A binder for this site must suit a surface of mixed chemistry, where leucine, proline and aromatic side chains lie among charged ones. Covering nonpolar groups releases ordered water, but covering a charge is costly unless a partner replaces the water it loses. The target is a DUF2726 domain-containing protein from Enterobacteriaceae, and the binder is a helical miniprotein of 71 residues.

Target sequence: MDTKLRQLMSDEELEFFSHLTRLCPEGMIPLARIKLTEFVFPLAEYGTDLFYHDFKELNKLTVPFLIYSFKKKKPVCVIYYLKDNKVGFNDSLESWLENCQISLFKIESPKDLYLNEDFLSVLEGE

Starting binder: LERFIEAILEDEDEERRIRRLTRLIVRVLRRRAREGGEEEVEEYANEFFEILDDEDFDAEELARFLQRILQ

Backbone model:
């Protein structure tokens, strides 16, 4: 099988990621393109039909950016970068993240990160 | 605060200097926004972002910006 490299993030996404990196305090790190089911599971009991039905829905999603806290050993927020306000995402995602105490932020430009008090407060919660 | 900025600039790691100055600038702007200076803060945030958008910015440029907004 022959393979080739694929660019993980666009140049614009890389620039956005650099802003996340600069804003993160010690003990936190930004990560990109993390499958939702790496850190969110159904509440249903593992091995039941309900678990597999719910897991299948969660498993459709990869979050574009998150901030991970080493102290809390979990993501503290998920960030969607919405350059032109046309990005669709699952309407239930905010609720699913809230159940895990993970904030969801929709950011239209890198400058908005620096102006978003709720986002900056999540980073200072450490 | 000027001594703290000087201490940051003595670090040999440019990335650490930039990160620490960025966080200080953000802290100052947040404080001023809470004190009722939201229009002033937005103008400073725009200027700050223009510095960060420059391909060749460095920690000394951020330090000069921080010193100016503290006046």
């Amino acid at each position: 099988m022959d393979t080739k490299l694929r660019q993980l993030m666009s140049d614009e996404e890389l620039e956005f990621f650099s802003h996340l990196t600069r804003l993160c305090p010690e003990g936190m790190i930004p990560l990109a393109r993390i499958k939702l089911t790496e850190f969110v599971f159904p509440l249903a009991e593992y091995g039941t039909d309900l678990f597999y039905h719910d897991f299948k829905e969660l498993n459709k999603l990869t979050v574009p950016f998150l901030i991970y806290s080493f102290k809390k050993k979990k993501p503290v927020c998920v960030i969607y970068y919405l350059k032109d306000n046309k990005v669709g995402f699952n309407d239930s995602l905010e609720s699913w993240l809230e159940n895990c105490q993970i904030s969801l932020f929709k950011i239209e430009s890198p400058k908005d990160l620096y102006l978003n008090e709720d986002f900056l407060s999540v980073l200072e919660g450490e | 605060l000027e001594r703290f900025i000087e201490a940051i600039l003595e670090d040999e790691d440019e990335e650490r200097r930039i990160r620490r100055l960025t966080r200080l600038i953000v802290r100052v702007l947040r404080r001023r926004a809470r004190e009722g200076g939201e229009e002033e803060v937005e103008e400073y945030a725009n200027e700050f972002f223009e510095i960060l958008d420059d391909e060749d910015f460095d920690a000394e440029e951020l330090a000069r910006f921080l010193q100016r907004i503290l006046q």

Every structure and binding outcome described here is a computational prediction, not a measurement. All substitutions are in the binder, whose second and third helices face the target. Each variant is built from and compared with the reference, the best design so far.

## Variant 1: positions 30, 34 and 57

Changing R to N at position 30, R to S at 34 and F to K at 57 is predicted to weaken binding. In the reference, both arginines of helix 2 form salt bridges with target E117, R30 also pairs with target E124, and the loop residue F57 rests against target R22. The variant cannot be placed reliably, plausibly because neutral side chains cannot replace those charge pairs.

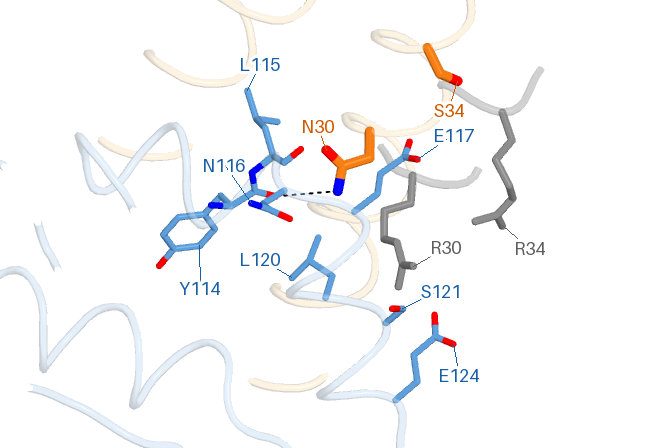
R to N at 30 and R to S at 34 near target E117 and E124, with old side chains gray, new ones orange and target residues blue. Here and below, any dashes link polar atoms that lie close in one sampled model; the text follows the consensus of the predictions, so the two can differ.

## Variant 2: positions 19, 48 and 65

Together, R to Q at position 19, F to A at 48 and F to L at 65 are predicted to be neutral. Binder Q19 keeps the contact with target R22 and adds a hydrogen bond to the backbone of target T21. A48 no longer reaches target Y114, and position 65 stays outside the interface. Gains and losses may cancel.

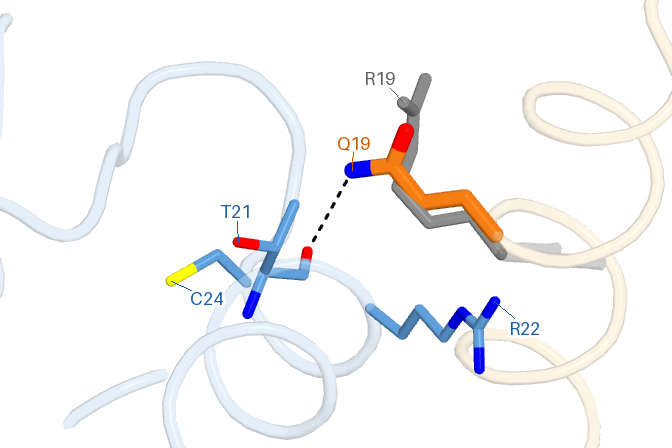
R to Q at 19 beside target T21 and R22.

## Variant 3: positions 30 and 45

With R to Y at position 30 and A to H at 45, the predicted effect is negative. No dependable binding geometry emerges. Tyrosine cannot reproduce the salt bridges of R30, and histidine brings a polar ring near target L115, so either could be responsible.

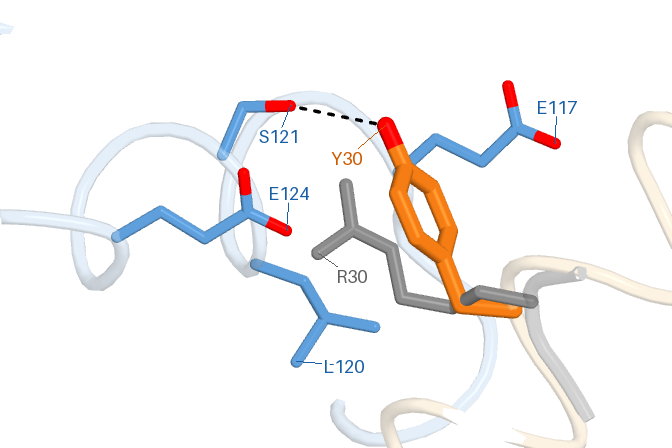
R to Y at 30 near target E117, L120 and E124.

## Variant 4: positions 23 and 57

The variant with R to Y at position 23 and F to A at 57 is inferior by the score. In the reference, binder R23 lies against target P25 and hydrogen-bonds to the backbone of target L23. Both this residue and the ring covering target R22 are replaced, and the binder's placement becomes uncertain.

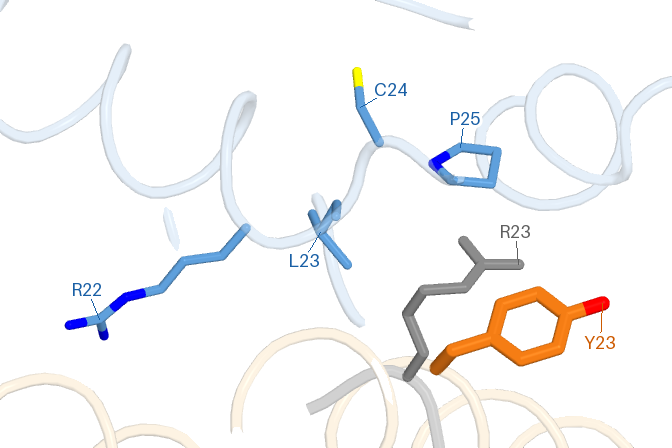
R to Y at 23 beside target L23 and P25.

## Variant 5: position 45

A to L at position 45 is predicted to strengthen binding greatly. Alanine on helix 3 only grazes target L115, whereas leucine packs against target K111, Y114 and L115. The larger side chain probably fills an underused hydrophobic space, outweighing looser contacts of binder L52 with target H19 and Y114. This variant becomes the reference.

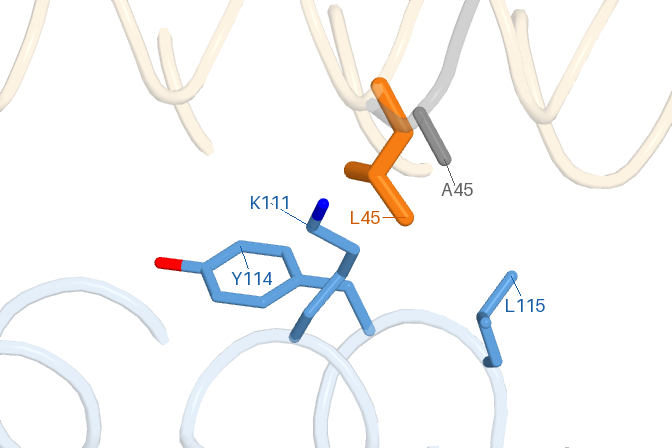
A to L at 45 among target K111, Y114 and L115.

## Variant 6: positions 23, 45 and 52

The modelled interaction gets much weaker with R to K at position 23, L to R at 45 and L to Y at 52. No reliable complex is predicted. Arginine at 45 is a likely contributor, since it puts positive charge into a nonpolar contact beside target K111.

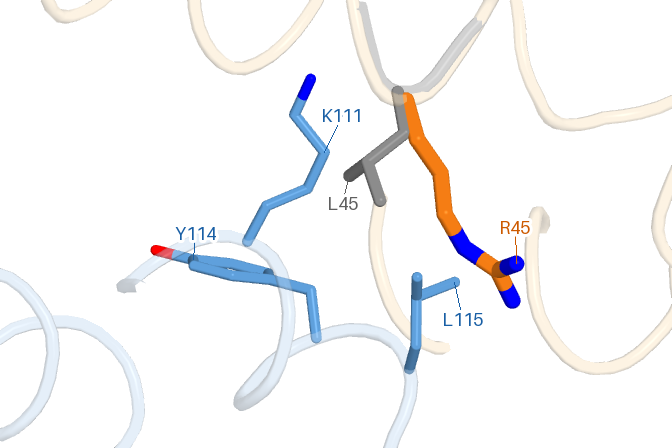
L to R at 45 near target K111, Y114 and L115, with the variant laid onto the earlier design's pose.

## Variant 7: position 48

Alone, F to A at position 48 is predicted to be neutral. The ring's contact with target Y114 disappears, but binder T22 now packs against target R22 and Y114. That compensation may explain why the phenylalanine is dispensable.

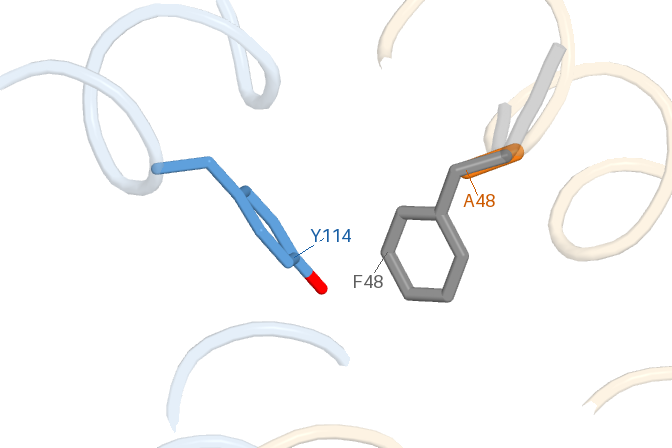
F to A at 48 beside target Y114.

## Variant 8: positions 23 and 57

R to K at position 23 with F to M at 57 is predicted to be strongly deleterious. Lysine loses the contact with target P25, and methionine loses a light one with target R22. A new salt bridge from binder E42 to target K111 does not compensate. Charge is conserved, so the flat shapes of the arginine and phenylalanine groups may be what matters.

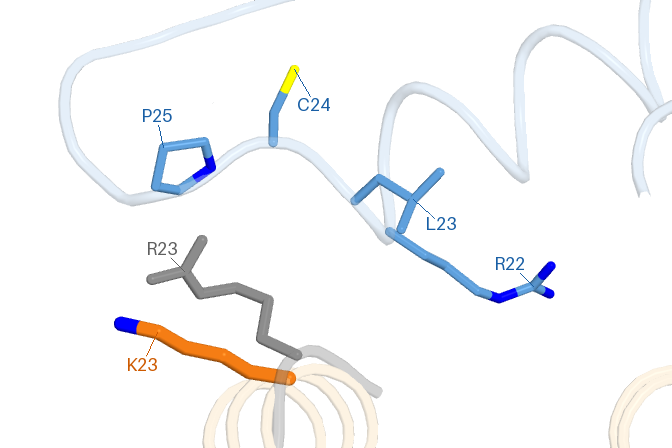
R to K at 23 near target R22 and P25.

## Variant 9: position 46

N to D at position 46 leaves the score essentially unchanged. A hydrogen bond to target K111 becomes a salt bridge. The added attraction may be offset by the cost of taking a carboxylate out of water.

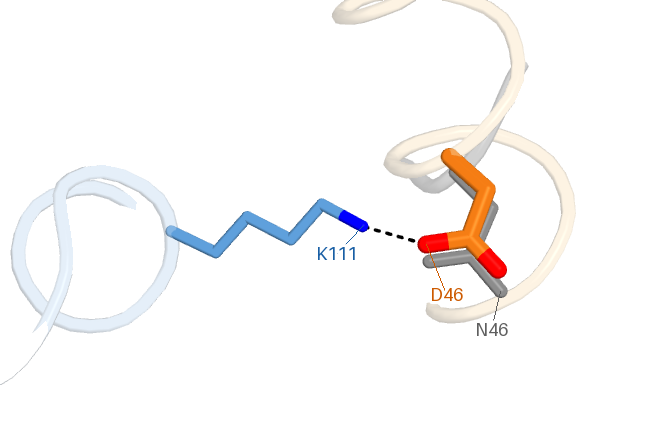
N to D at 46 beside target K111.

## Variant 10: positions 15 and 19

Combining E to M at position 15 with R to Q at 19 is predicted to be beneficial. Binder M15 brushes target T21, and Q19 again hydrogen-bonds to that residue's backbone. Glutamine also removes a positive charge beside target R22, which binder T22 now contacts. Neither substitution is isolated, and both enter the reference.

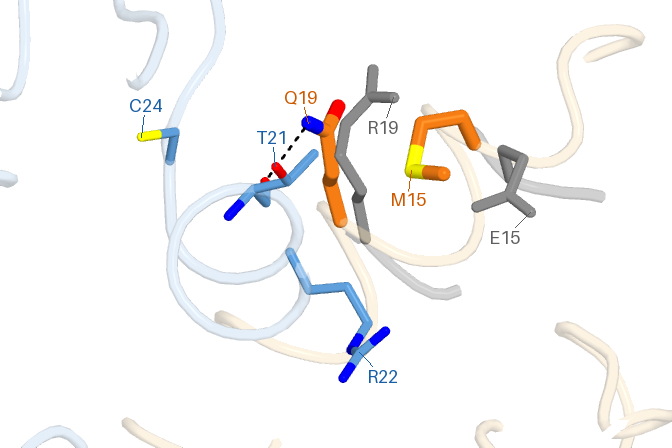
R to Q at 19 and E to M at 15 near target T21 and R22.

## Variant 11: positions 15 and 52

M to I at position 15 and L to R at 52 give a variant far inferior by the score. It has no well-defined position on the target. Binder L52 sits near target H19, R22 and Y114, so an arginine there could be repelled by R22.

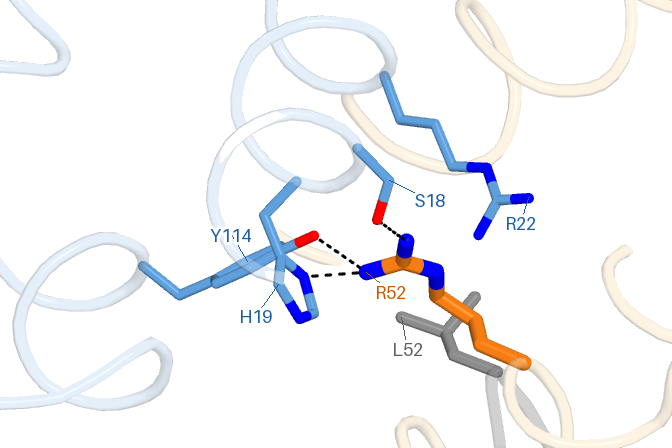
L to R at 52 near target H19, R22 and Y114.

## Variant 12: positions 30 and 52

For R to T at position 30 with L to P at 52, the predicted effect is strongly negative. The binder's placement is again unresolved. Threonine cannot form salt bridges with target E117 and E124, while proline, lacking a backbone NH, may distort helix 3.

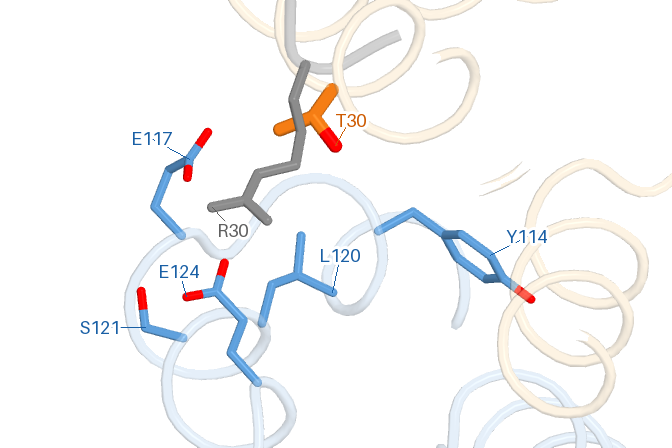
R to T at 30 near target E117 and E124, with the variant laid onto the earlier design's pose.

## Variant 13: positions 43 and 52

The modelled interaction gets stronger with E to R at position 43 and L to Q at 52. Where leucine made only glancing contacts, glutamine hydrogen-bonds to target R22 and Y114. Its uncharged amide seems suited to these polar neighbors. Position 43 has no lasting target contact, though an indirect contribution is possible. Both substitutions are carried forward.

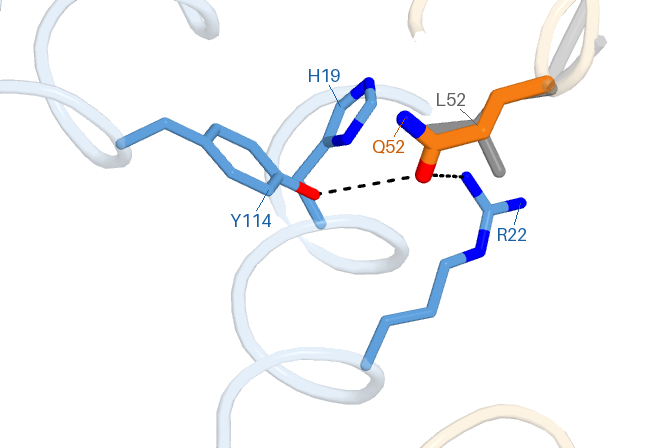
L to Q at 52 among target H19, R22 and Y114.

## Variant 14: position 53

D to A at position 53 has no appreciable predicted effect. It removes a negative charge close to target E15 and adds no contact, suggesting that this repulsion costs little.

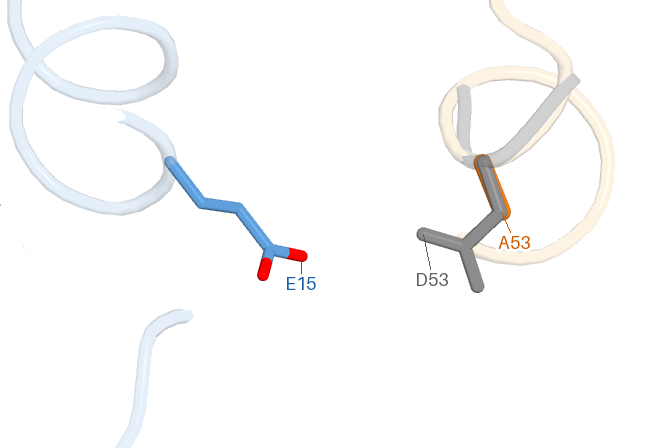
D to A at 53 near target E15.

## Variant 15: positions 26, 29 and 48

V to A at position 26, L to F at 29 and F to A at 48 are jointly predicted to be neutral. Binder A26 keeps contact with target Y114 but loses target L120, F29 just reaches target L115, and A48 leaves Y114. New packing by binder T22 and a salt bridge from binder R27 to target E124 may balance the losses.

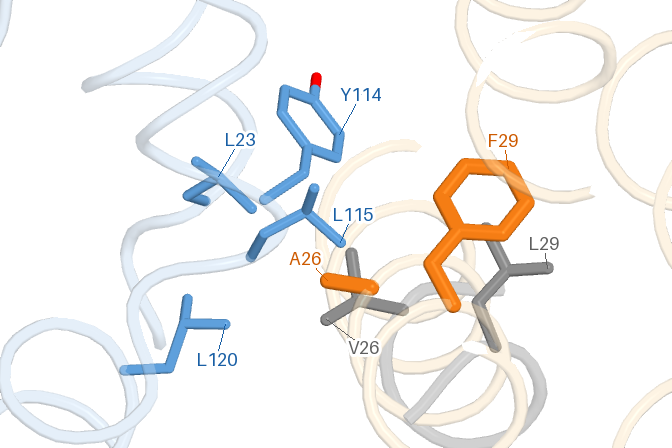
V to A at 26 and L to F at 29 near target Y114, L115 and L120.

## Variant 16: positions 30 and 57

R to Y at position 30 with F to Y at 57 is predicted to weaken binding. Both tyrosines pack against the target and form hydrogen bonds, Y30 to the backbone of target L115 and Y57 to target R22. These apparently do not repay the lost salt bridges to target E117 and E124.

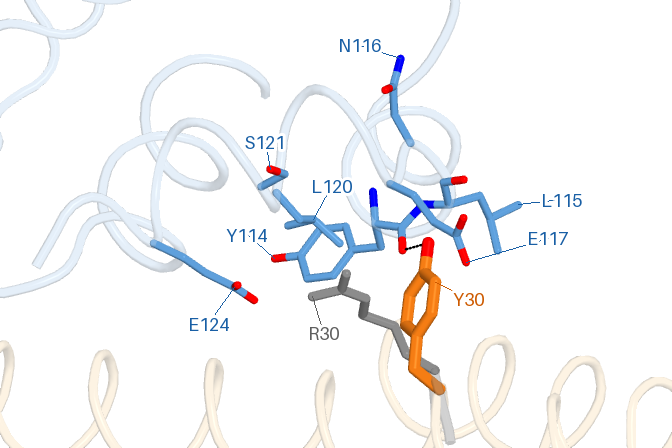
R to Y at 30 among target L115, E117, L120 and E124.

## Variant 17: positions 23, 48 and 52

R to L at position 23, F to I at 48 and Q to D at 52 are together predicted to be strongly deleterious. The complex cannot be modelled with confidence. Leucine cannot supply arginine's hydrogen bond to the backbone of target L23, and aspartate may be too short to link target R22 and Y114.

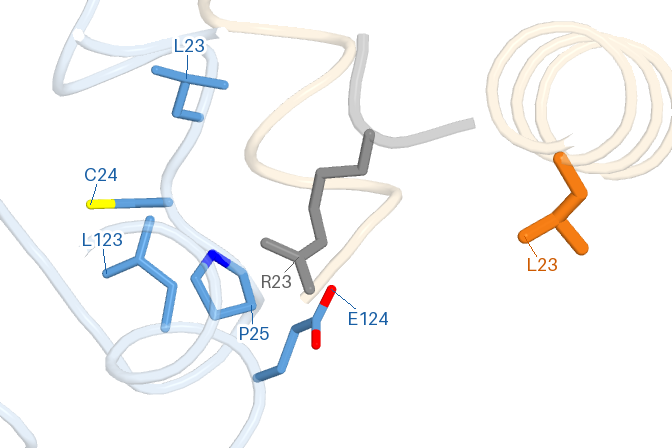
R to L at 23 near target L23 and P25, with the variant laid onto the earlier design's pose.

## Variant 18: positions 29, 48 and 53

The variant with L to F at position 29, F to A at 48 and D to A at 53 is superior by the score. None of the new side chains contacts the target steadily, but binder T22 gains packing against target L23 and Y114, and the repulsion with target E15 is gone. Each alanine was neutral alone, and the contacts do not fully explain the combined gain. All three substitutions are kept.

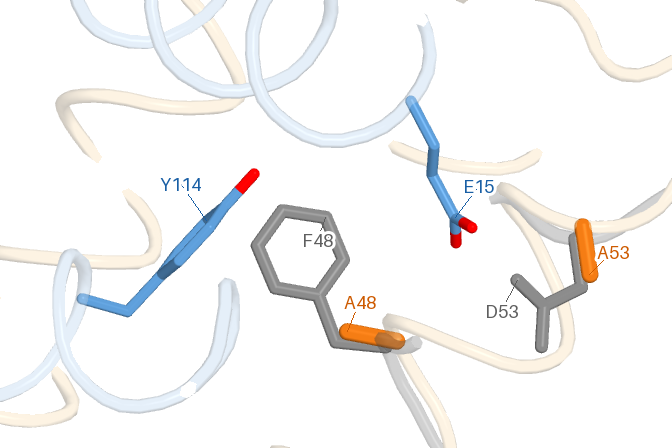
F to A at 48 and D to A at 53 near target Y114 and E15.

## What the target asks of a binder

Variant 18 is the best design overall, far superior to the start by the score, with a confidently predicted interface.

Final binder: LERFIEAILEDEDEMRRIQRLTRLIVRVFRRRAREGGEEEVERYLNEAFEIQADEDFDAEELARFLQRILQ

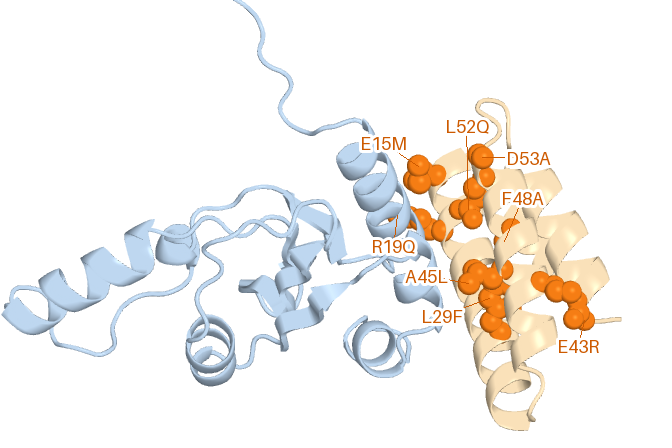
The final complex, with the target pale blue, the binder pale orange and side chains that differ from the start as orange spheres.

The predictions favor nonpolar packing around target Y114. Leucine at binder position 45 has the clearest support, and T22, V26 and F49 share this surface. Near target R22 they favor uncharged polar groups: glutamine at 52 to link R22 and Y114, and glutamine at 19 to reach the backbone of target T21.

They also favor keeping binder R30 against target E117, binder R23 against target L23 and P25, and binder F57 against target R22. Every variant replacing one of these is inferior, although each carries other substitutions too. Position 46 accepts either asparagine or aspartate opposite target K111, and positions 48 and 53 need no more than alanine. On the evidence of combined substitutions, the choices to avoid are arginine or histidine at 45, and a charged residue, tyrosine or proline at 52.